# Nanobody replacements at the interface with an EfeO-type cupredoxin-like domain

The target was a bacterial EfeO-type cupredoxin-like domain-containing protein.

Target sequence: MRGRSAAAGLLVASVLAAGCGAEEFPNDPRPPAPLELSAKVDDRKVTVVPDEVGAGLATFTISNQSRVEVELAFDGPSDIRTDVIPAGGVGAIQFELEPGTYEIEAGVPTIADGAMTVGPERPSASNELLLP

Starting nanobody (VHH), numbered sequentially rather than by an antibody scheme: QVQLVESGGGLVQAGDSLRLSCAASGLTFSKHLSGWFRQAPGREREFVASILPNGRTLYGTDSVKGRFAISRDNAKNTMYLQMNSLKPEDTAVYYCAAQEKLGIGESTVYWGQGTQVTVSS

Predicted complex (target, then binder):
Amino acid sequence: MRGRSAAAGLLVASVLAAGCGAEEFPNDPRPPAPLELSAKVDDRKVTVVPDEVGAGLATFTISNQSRVEVELAFDGPSDIRTDVIPAGGVGAIQFELEPGTYEIEAGVPTIADGAMTVGPERPSASNELLLP
Amino acid sequence: QVQLVESGGGLVQAGDSLRLSCAASGLTFSKHLSGWFRQAPGREREFVASILPNGRTLYGTDSVKGRFAISRDNAKNTMYLQMNSLKPEDTAVYYCAAQEKLGIGESTVYWGQGTQVTVSS
């Protein structure tokens, strides 16, 4: 299964290789590294850190510190849901954050939603980390 | 203004079934994350099951999974908890709850008064 997906991607890339830009070669621009974010679920609320970021591909590491299993739903400009995360467990998800506001829901009425604000796409995440 | 009223509790024997109902006024279950909690004597209230506005369901522990089923009748604005294969450890006061979002990242929870379920061996 992995080989077919990679091969299909390569075939599509070769068909589209006619484009030209400032660096003029498709393999010069690498995708930016995903934003690294954390989510924590306890018995009272969902917390996301950082809760203000630029748009782009993001990886969330999720710690379920509640006593129940949860499925986190990111509800906003897009709709994305994790797999079930066992009580005390860790989950992860990667998806494209779009500009706007997301609510992050645990699906349990007593656990308050988290929230995050996504602005326009930012320069590389490494630039943000290195700026004083 | 918001009222949640549970019904359907009672005394049953181990292995029996019960269906709890929660009728709502001032709040529409099809638009609000809602669910059931329970509290046994001397224990903290625990999450039993929830149903999201889109109809997806979530269950609190393995001990209720496969035995309990949450559902909703949108026309009657009523939420249900079907409890099968009841065990003495299911003895508790069962509460329905509904979340109302007040803004982004802000919410409150409405509670019913509870209905007693007692399971004898």
């Amino acid at each position: 299964m992995r080989g077919r997906s990679a091969a299909a991607g390569l075939l599509v890339a070769s068909v589209l290789a006619a484009g030209c830009g400032a660096e003029e070669f498709p393999n010069d621009p690498r995708p930016p590294a995903p934003l690294e974010l954390s989510a924590k679920v306890d018995d009272r609320k969902v917390t996301v850190v950082p809760d203000e970021v630029g748009a782009g591909l993001a990886t969330f590491t999720i710690s379920n510190q509640s006593r129940v299993e949860v499925e986190l739903a990111f509800d906003g400009p897009s709709d994305i849901r994790t797999d079930v995360i066992p009580a005390g467990g860790v989950g992860a998800i990667q998806f494209e954050l779009e500009p706007g506001t997301y609510e992050i829901e645990a699906g349990v009425p007593t656990i308050a939603d988290g929230a995050m604000t996504v602005g326009p796409e930012r320069p590389s995440a490494s630039n943000e980390l290195l700026l004083p | 203004q918001v009222q949640l009223v549970e019904s359907g509790g009672g005394l049953v024997q181990a292995g029996d079934s019960l269906r709890l109902s929660c009728a709502a006024s001032g709040l529409t279950f099809s638009k609000h994350l809602s669910g059931w909690f329970r509290q046994a004597p001397g224990r903290e209230r625990e999450f039993v099951a929830s149903i999201l506005p889109n109809g997806r369901t979530l269950y609190g522990t393995d001990s209720v999974k496969g035995r309990f089923a949450i559902s909703r009748d949108n026309a009657k604005n009523t939420m249900y908890l079907q409890m099968n294969s009841l065990k003495p450890e299911d003895t508790a006061v069962y509460y329905c709850a509904a979340q109302e979002k007040l803004g982004i990242g802000e919410s409150t929870v409405y509670w019913g008064q509870g209905t007693q379920v007692t399971v004898s061996s």

All structures and binding effects below were computed, not measured, and await experimental confirmation.

## Around the target's G107–D113 loop

Computationally, the binder carrying G35L/N54R bound far less favorably than the starting sequence, which remained the working design. Binder G35 had only grazed target P109, as binder N54 had target R81, and the variant could not be placed reliably. Crowding by leucine or repulsion between the arginines may have been responsible.

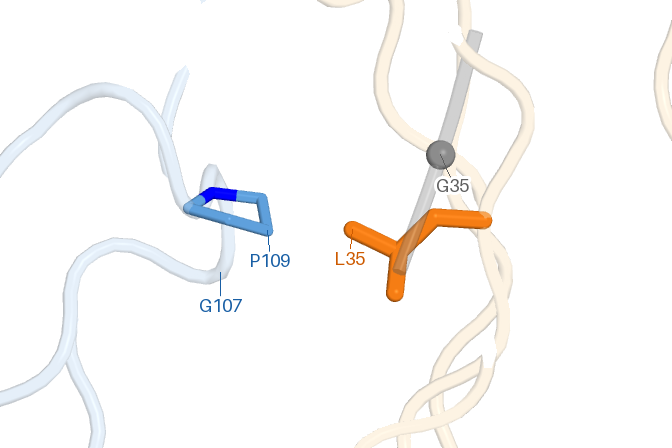
G35L near target G107 and P109, with the old side chain in gray, the new one in orange and target residues in blue. Throughout, dashed lines are the polar contacts of just the one model drawn; only those that persist from model to model count as bonds in the text.

Variant L52F/Q99K showed a predicted gain in affinity and became the working design. In CDR2, F52 rested against target G107, which leucine had hardly reached. In CDR3, K99 still lay against target P109, but exchanged glutamine's hydrogen bond to that residue's backbone for one to the I111 backbone and added a salt bridge with target D113. Either replacement could have supplied the gain.

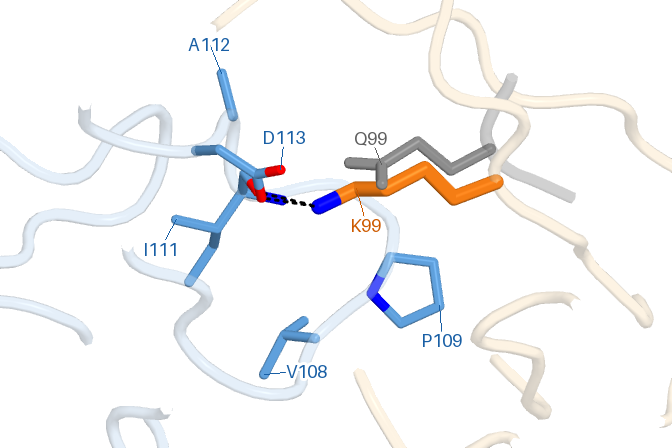
Q99K beside target P109, I111 and D113.

S50L/K101H/I104E greatly weakened predicted affinity and left no dependable binding mode. Binder S50 had hydrogen-bonded to the backbone of target G107, K101 had paired with target E103, E105 and D113, and I104 had covered target T101 and E103. Removing a positive charge and adding a negative one probably suited this acidic patch poorly, and leucine could not supply serine's bond.

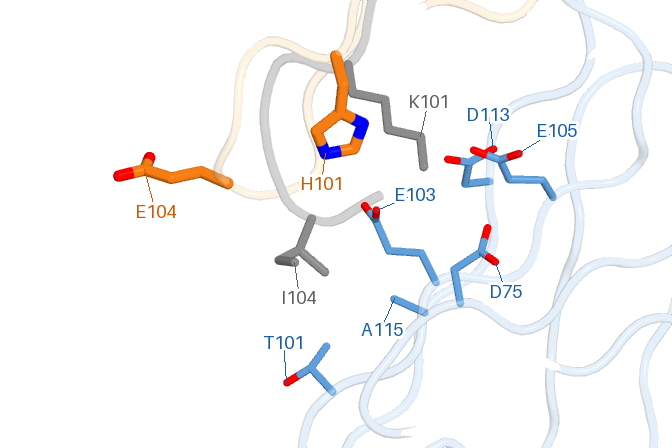
K101H and I104E, overlaid on the earlier pose, with target T101, E103, E105 and D113.

N54D/K99M/K101H seemed to hurt modelled binding. Binder D54 gained a salt bridge with target R81, but M99 kept only its contact with target P109, and H101 offered hydrogen bonds to target E105 and D113 in place of lysine's salt bridges. The new ion pair apparently did not compensate for losing both lysines.

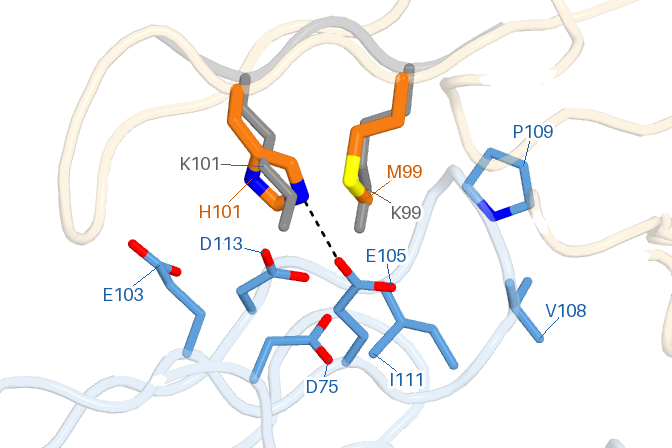
K101H and K99M near target E103, E105, P109 and D113.

When G35D/V109P was introduced into the working design, predicted binding declined steeply, and no credible complex emerged. Both original binder residues had lightly touched target P109. Burial of a carboxylate, or a proline-induced change in CDR3 shape, could account for the loss.

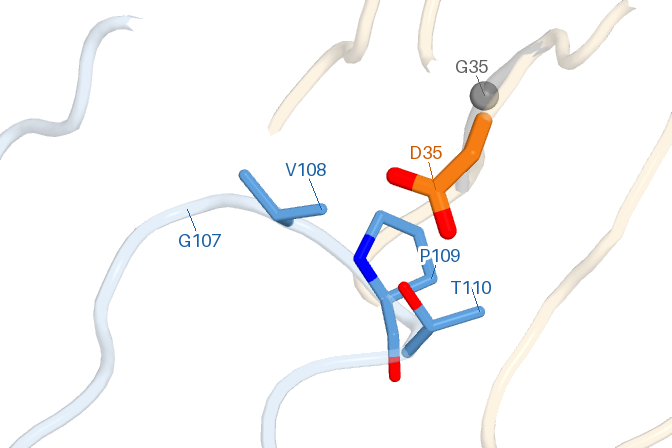
G35D, overlaid on the earlier pose, with target G107 through T110.

## CDR2, CDR3 and the target's charged side chains

G35S/F52M/R56P impaired computed binding. The small binder S35 fitted against target P109, but M52 largely withdrew from target G107. P56 lost arginine's salt bridge with target E71 and most of its contact with target R81. These CDR2 losses plausibly outweighed the added packing.

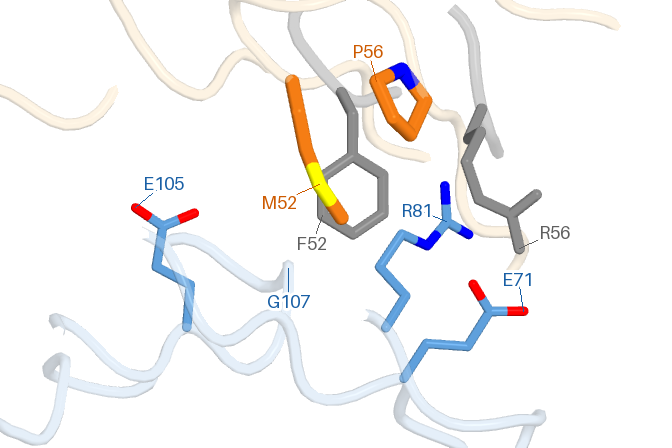
F52M and R56P with target E71, R81 and G107.

The binder carrying S34F/R56F/G105Y was computed to bind less favorably than the working design. Binder position 34 remained peripheral, while F56 still leaned on target R81 but could not pair with E71. Y105 reached target A115, yet the hydrogen bond from the binder backbone to target E103 disappeared. Aromatic contacts appeared to be poor substitutes for these polar ones.

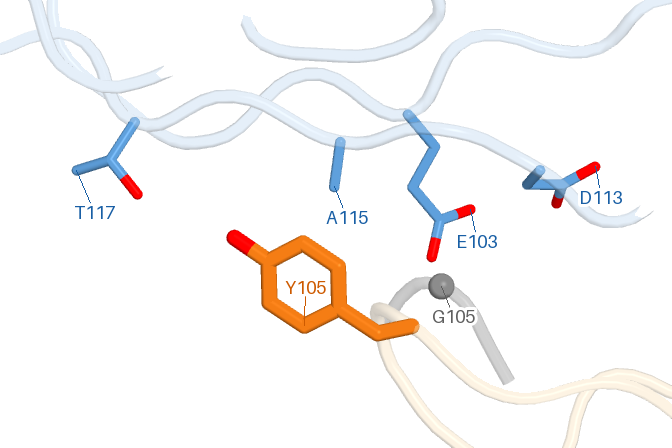
G105Y near target E103, D113 and A115.

Variant S50Y/K99F gave a large predicted loss in affinity, and its placement was uncertain. The replacements removed the binder side chains that had bonded to target G107, I111 and D113. Two aromatic rings may also have been too bulky so close to this loop.

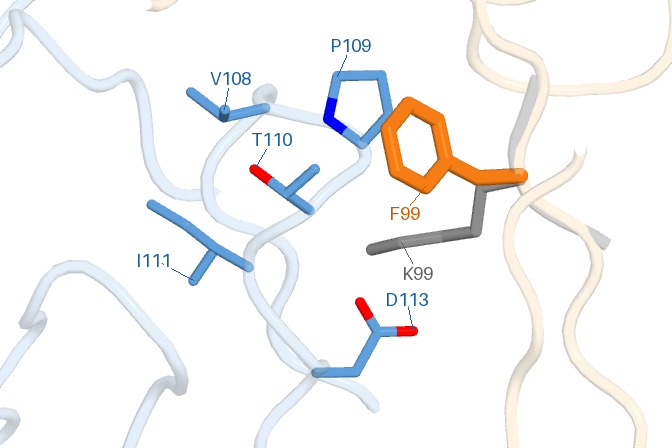
K99F, overlaid on the earlier pose, with target P109, I111 and D113.

H32N/S34T/F52R improved predicted affinity, and all three replacements were carried into the working design. Where phenylalanine had rested on target G107, binder R52 formed salt bridges with target E71 and E105 and a hydrogen bond to the E71 backbone. Binder position 32 still made no steady contact, and position 34 still only brushed target P109. Arginine was therefore the likeliest contributor, although no design isolated it.

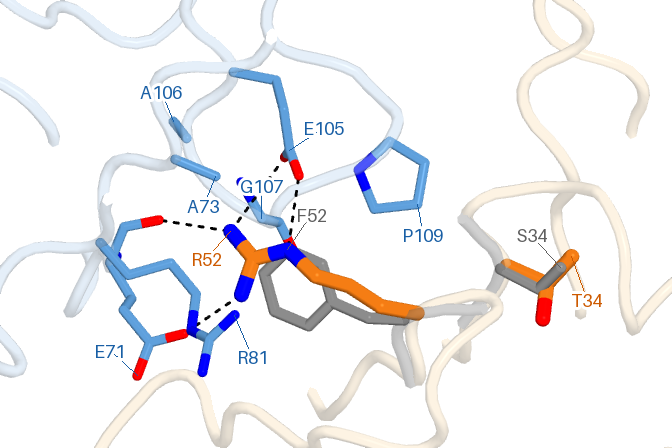
F52R and S34T with target E71, E105, G107 and P109.

## Binder positions 50 and 58

L58T/G103Y/I104M appeared to harm predicted binding. Binder L58 had nestled among target E69, V70, V84 and G107, and the shorter, polar threonine scarcely reached this surface. A backbone hydrogen bond between binder G60 and target E69 was also lost. In CDR3, Y103 added little, and M104 retained contact with target E103 but not T101.

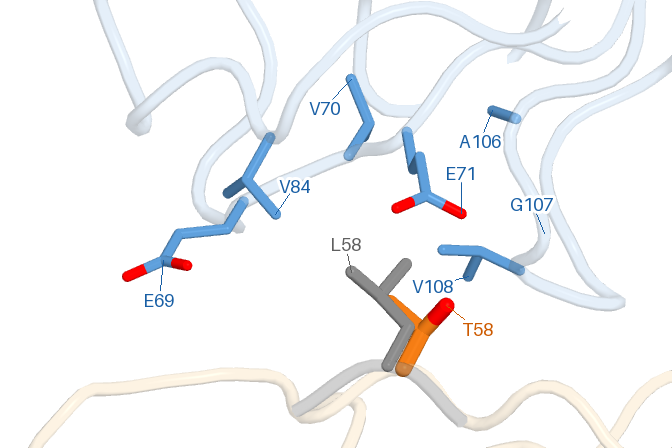
L58T among target E69, V70, V84 and G107.

With S50K/N54D/L58R introduced, computed binding fell sharply and no trustworthy arrangement was found. Long cationic side chains replaced both the binder serine at target G107 and the leucine at target V70 and V84. The result suggested that positive charge needed a suitable site, even against an acidic target, though the replacements could not be judged separately.

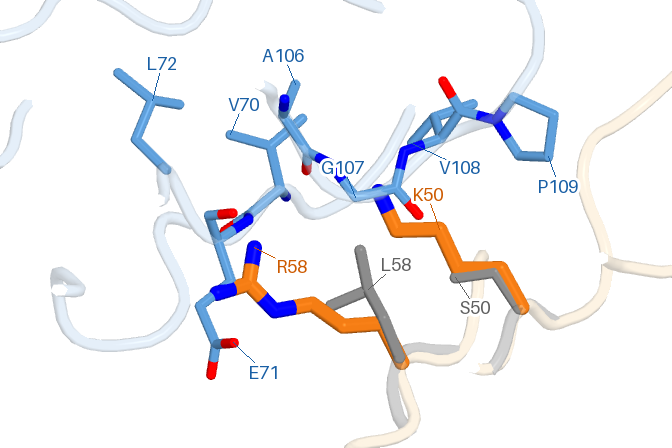
L58R and S50K, overlaid on the earlier pose, with target V70, E71 and G107.

S50F/R56H/V109F severely impaired modelled binding, and the binder shifted on the target. Both new phenylalanines met target P109, but serine's bond to target G107 was gone, and H56 made a hydrogen bond rather than a salt bridge with target E71. Salt bridges from binder E44 to target R67 and from binder R52 to target E105 also broke. Bulk at position 50 may have displaced the binder.

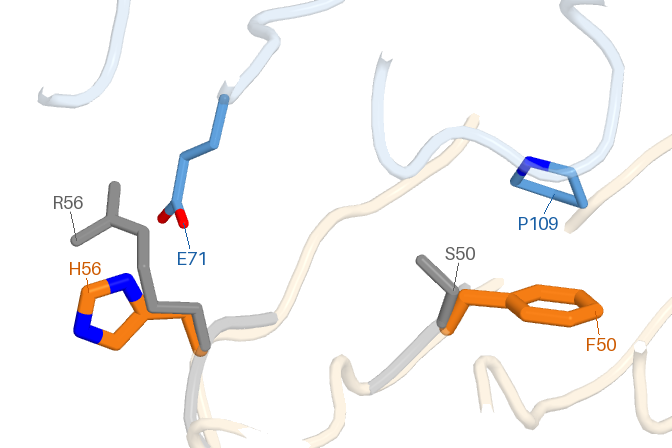
R56H and S50F near target E71 and P109, with the old binder overlaid on the new pose.

## CDR1 and neighboring contacts

In the calculations, the binder carrying L33I/L58V/G103L bound far less favorably than the working design. Binder I33 kept target G107 and P109 but traded V108 for E105, while L103 stayed marginal. V58 gave up most of leucine's packing, and binder G60 lost its bond to target E69. Hydrophobicity alone seemed insufficient without leucine's shape and reach.

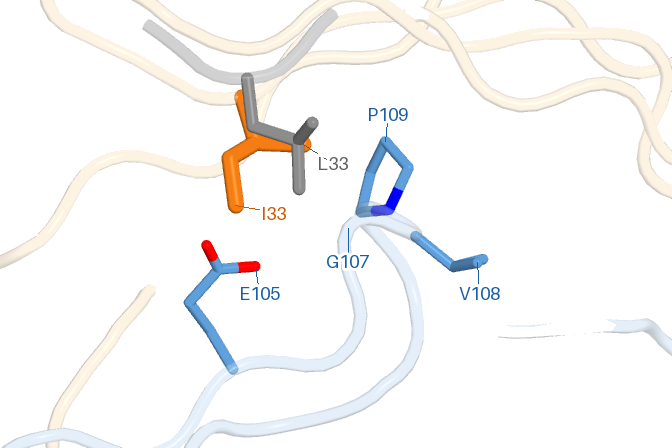
L33I beside target E105, G107, V108 and P109.

Variant L33Y/I104M produced a large loss in expected affinity. Binder Y33 hydrogen-bonded to target E105 but left V108 and P109, and M104 only skimmed target T101 and E103. Binder L58 and G60 also lost contacts. Although binder K101 gained a salt bridge with target E105, the polar gains apparently could not offset the poorer packing.

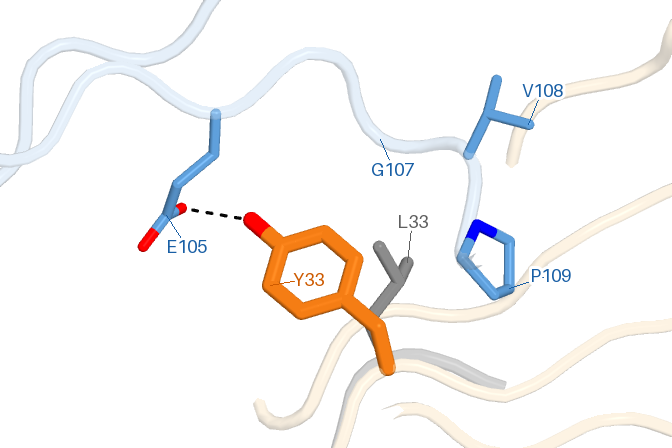
L33Y beside target E105, G107, V108 and P109.

T34Y/L58M/K99I seemed to hurt predicted binding greatly. Binder Y34 remained at the margin, M58 retained only target G107, and I99 touched target P109 without lysine's bonds to I111 and D113. The salt bridge from binder R52 to target E71 and the bond from binder G60 to target E69 also disappeared, suggesting a wider loosening.

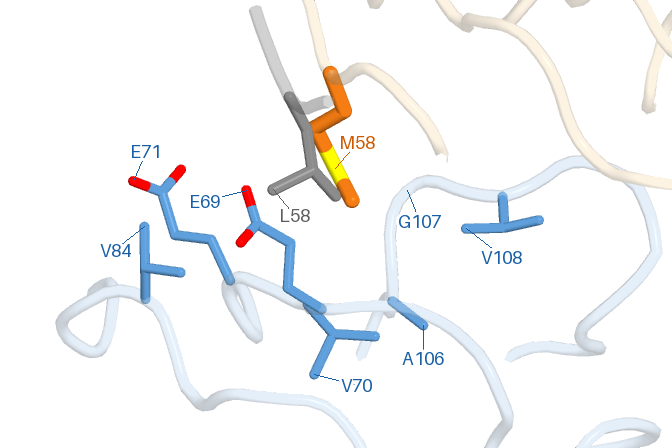
L58M among target E69, V70, V84 and G107.

When L33N/R52K was introduced into the working design, computed binding declined. Binder N33 gained a hydrogen bond to the backbone of target G107 but lost V108. K52 preserved the charge, yet only grazed target A73 and E105 and made no salt bridge. Arginine's longer reach and broad guanidinium group may have been needed to span target E71 and E105.

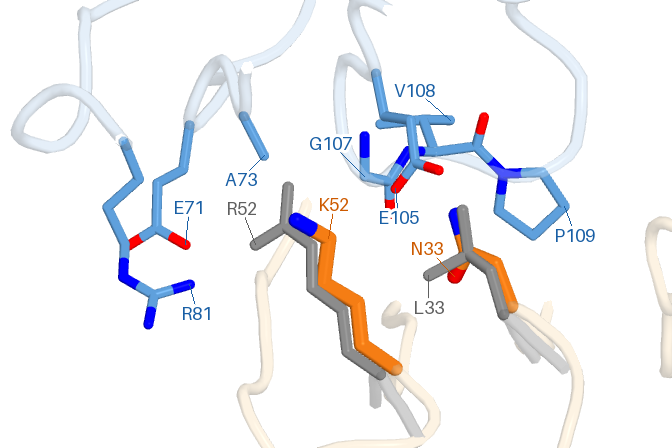
L33N and R52K with target E71, A73, E105 and G107.

G35I/R52Y/Y59V strongly impaired predicted binding, and no convincing complex was obtained. Tyrosine at binder position 52 could not reproduce arginine's salt bridges, and isoleucine at 35 probably crowded target P109. Binder Y59 had made little contact with target E69, so the contacts did not explain any effect of its replacement.

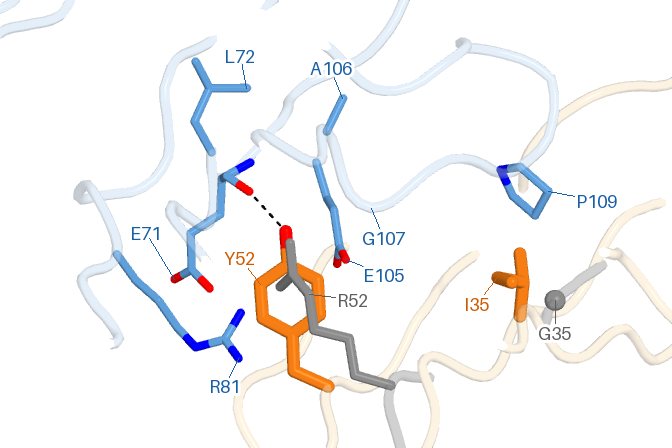
R52Y and G35I with target E71, E105, G107 and P109.

## The interface as a whole

The best design carried H32N/S34T/L52R/Q99K relative to the start. It was predicted to bind far better than the starting nanobody, and its interface was modelled with confidence.

Final sequence: QVQLVESGGGLVQAGDSLRLSCAASGLTFSKNLTGWFRQAPGREREFVASIRPNGRTLYGTDSVKGRFAISRDNAKNTMYLQMNSLKPEDTAVYYCAAKEKLGIGESTVYWGQGTQVTVSS

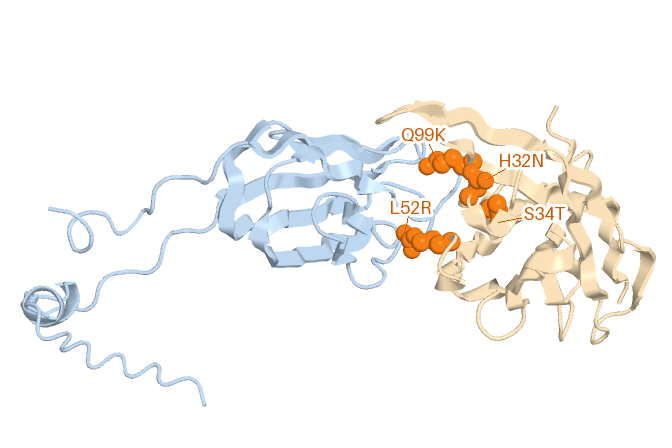
The final complex, with the target in pale blue, the binder in pale orange and side chains that differ from the start as orange spheres.

The predictions favored a nonpolar core over the target's G107–T110 loop, supplied by binder L33 and the unvaried framework residues F37, F47 and W111. Binder L58 extended this packing to target V70 and V84, and I104 covered target T101 and E103. Small residues were preferred beside the loop: glycine at binder position 35, and serine at 50 to bond with the backbone of target G107.

Around that core, the predictions favored basic side chains facing particular carboxylates. Binder R52 paired with target E71 and E105, R56 with E71, K65 with E69, K99 with D113 and, in the final model, K101 with E103. Binder E44 provided the opposite charge for target R67.

Designs fared worse when they placed bulk or charge at binder positions 35 or 50, replaced the leucines at 33 or 58, or gave up the basic residues at 52, 56, 99 or 101. Because every design combined replacements, these preferences remained inferences from recurring patterns.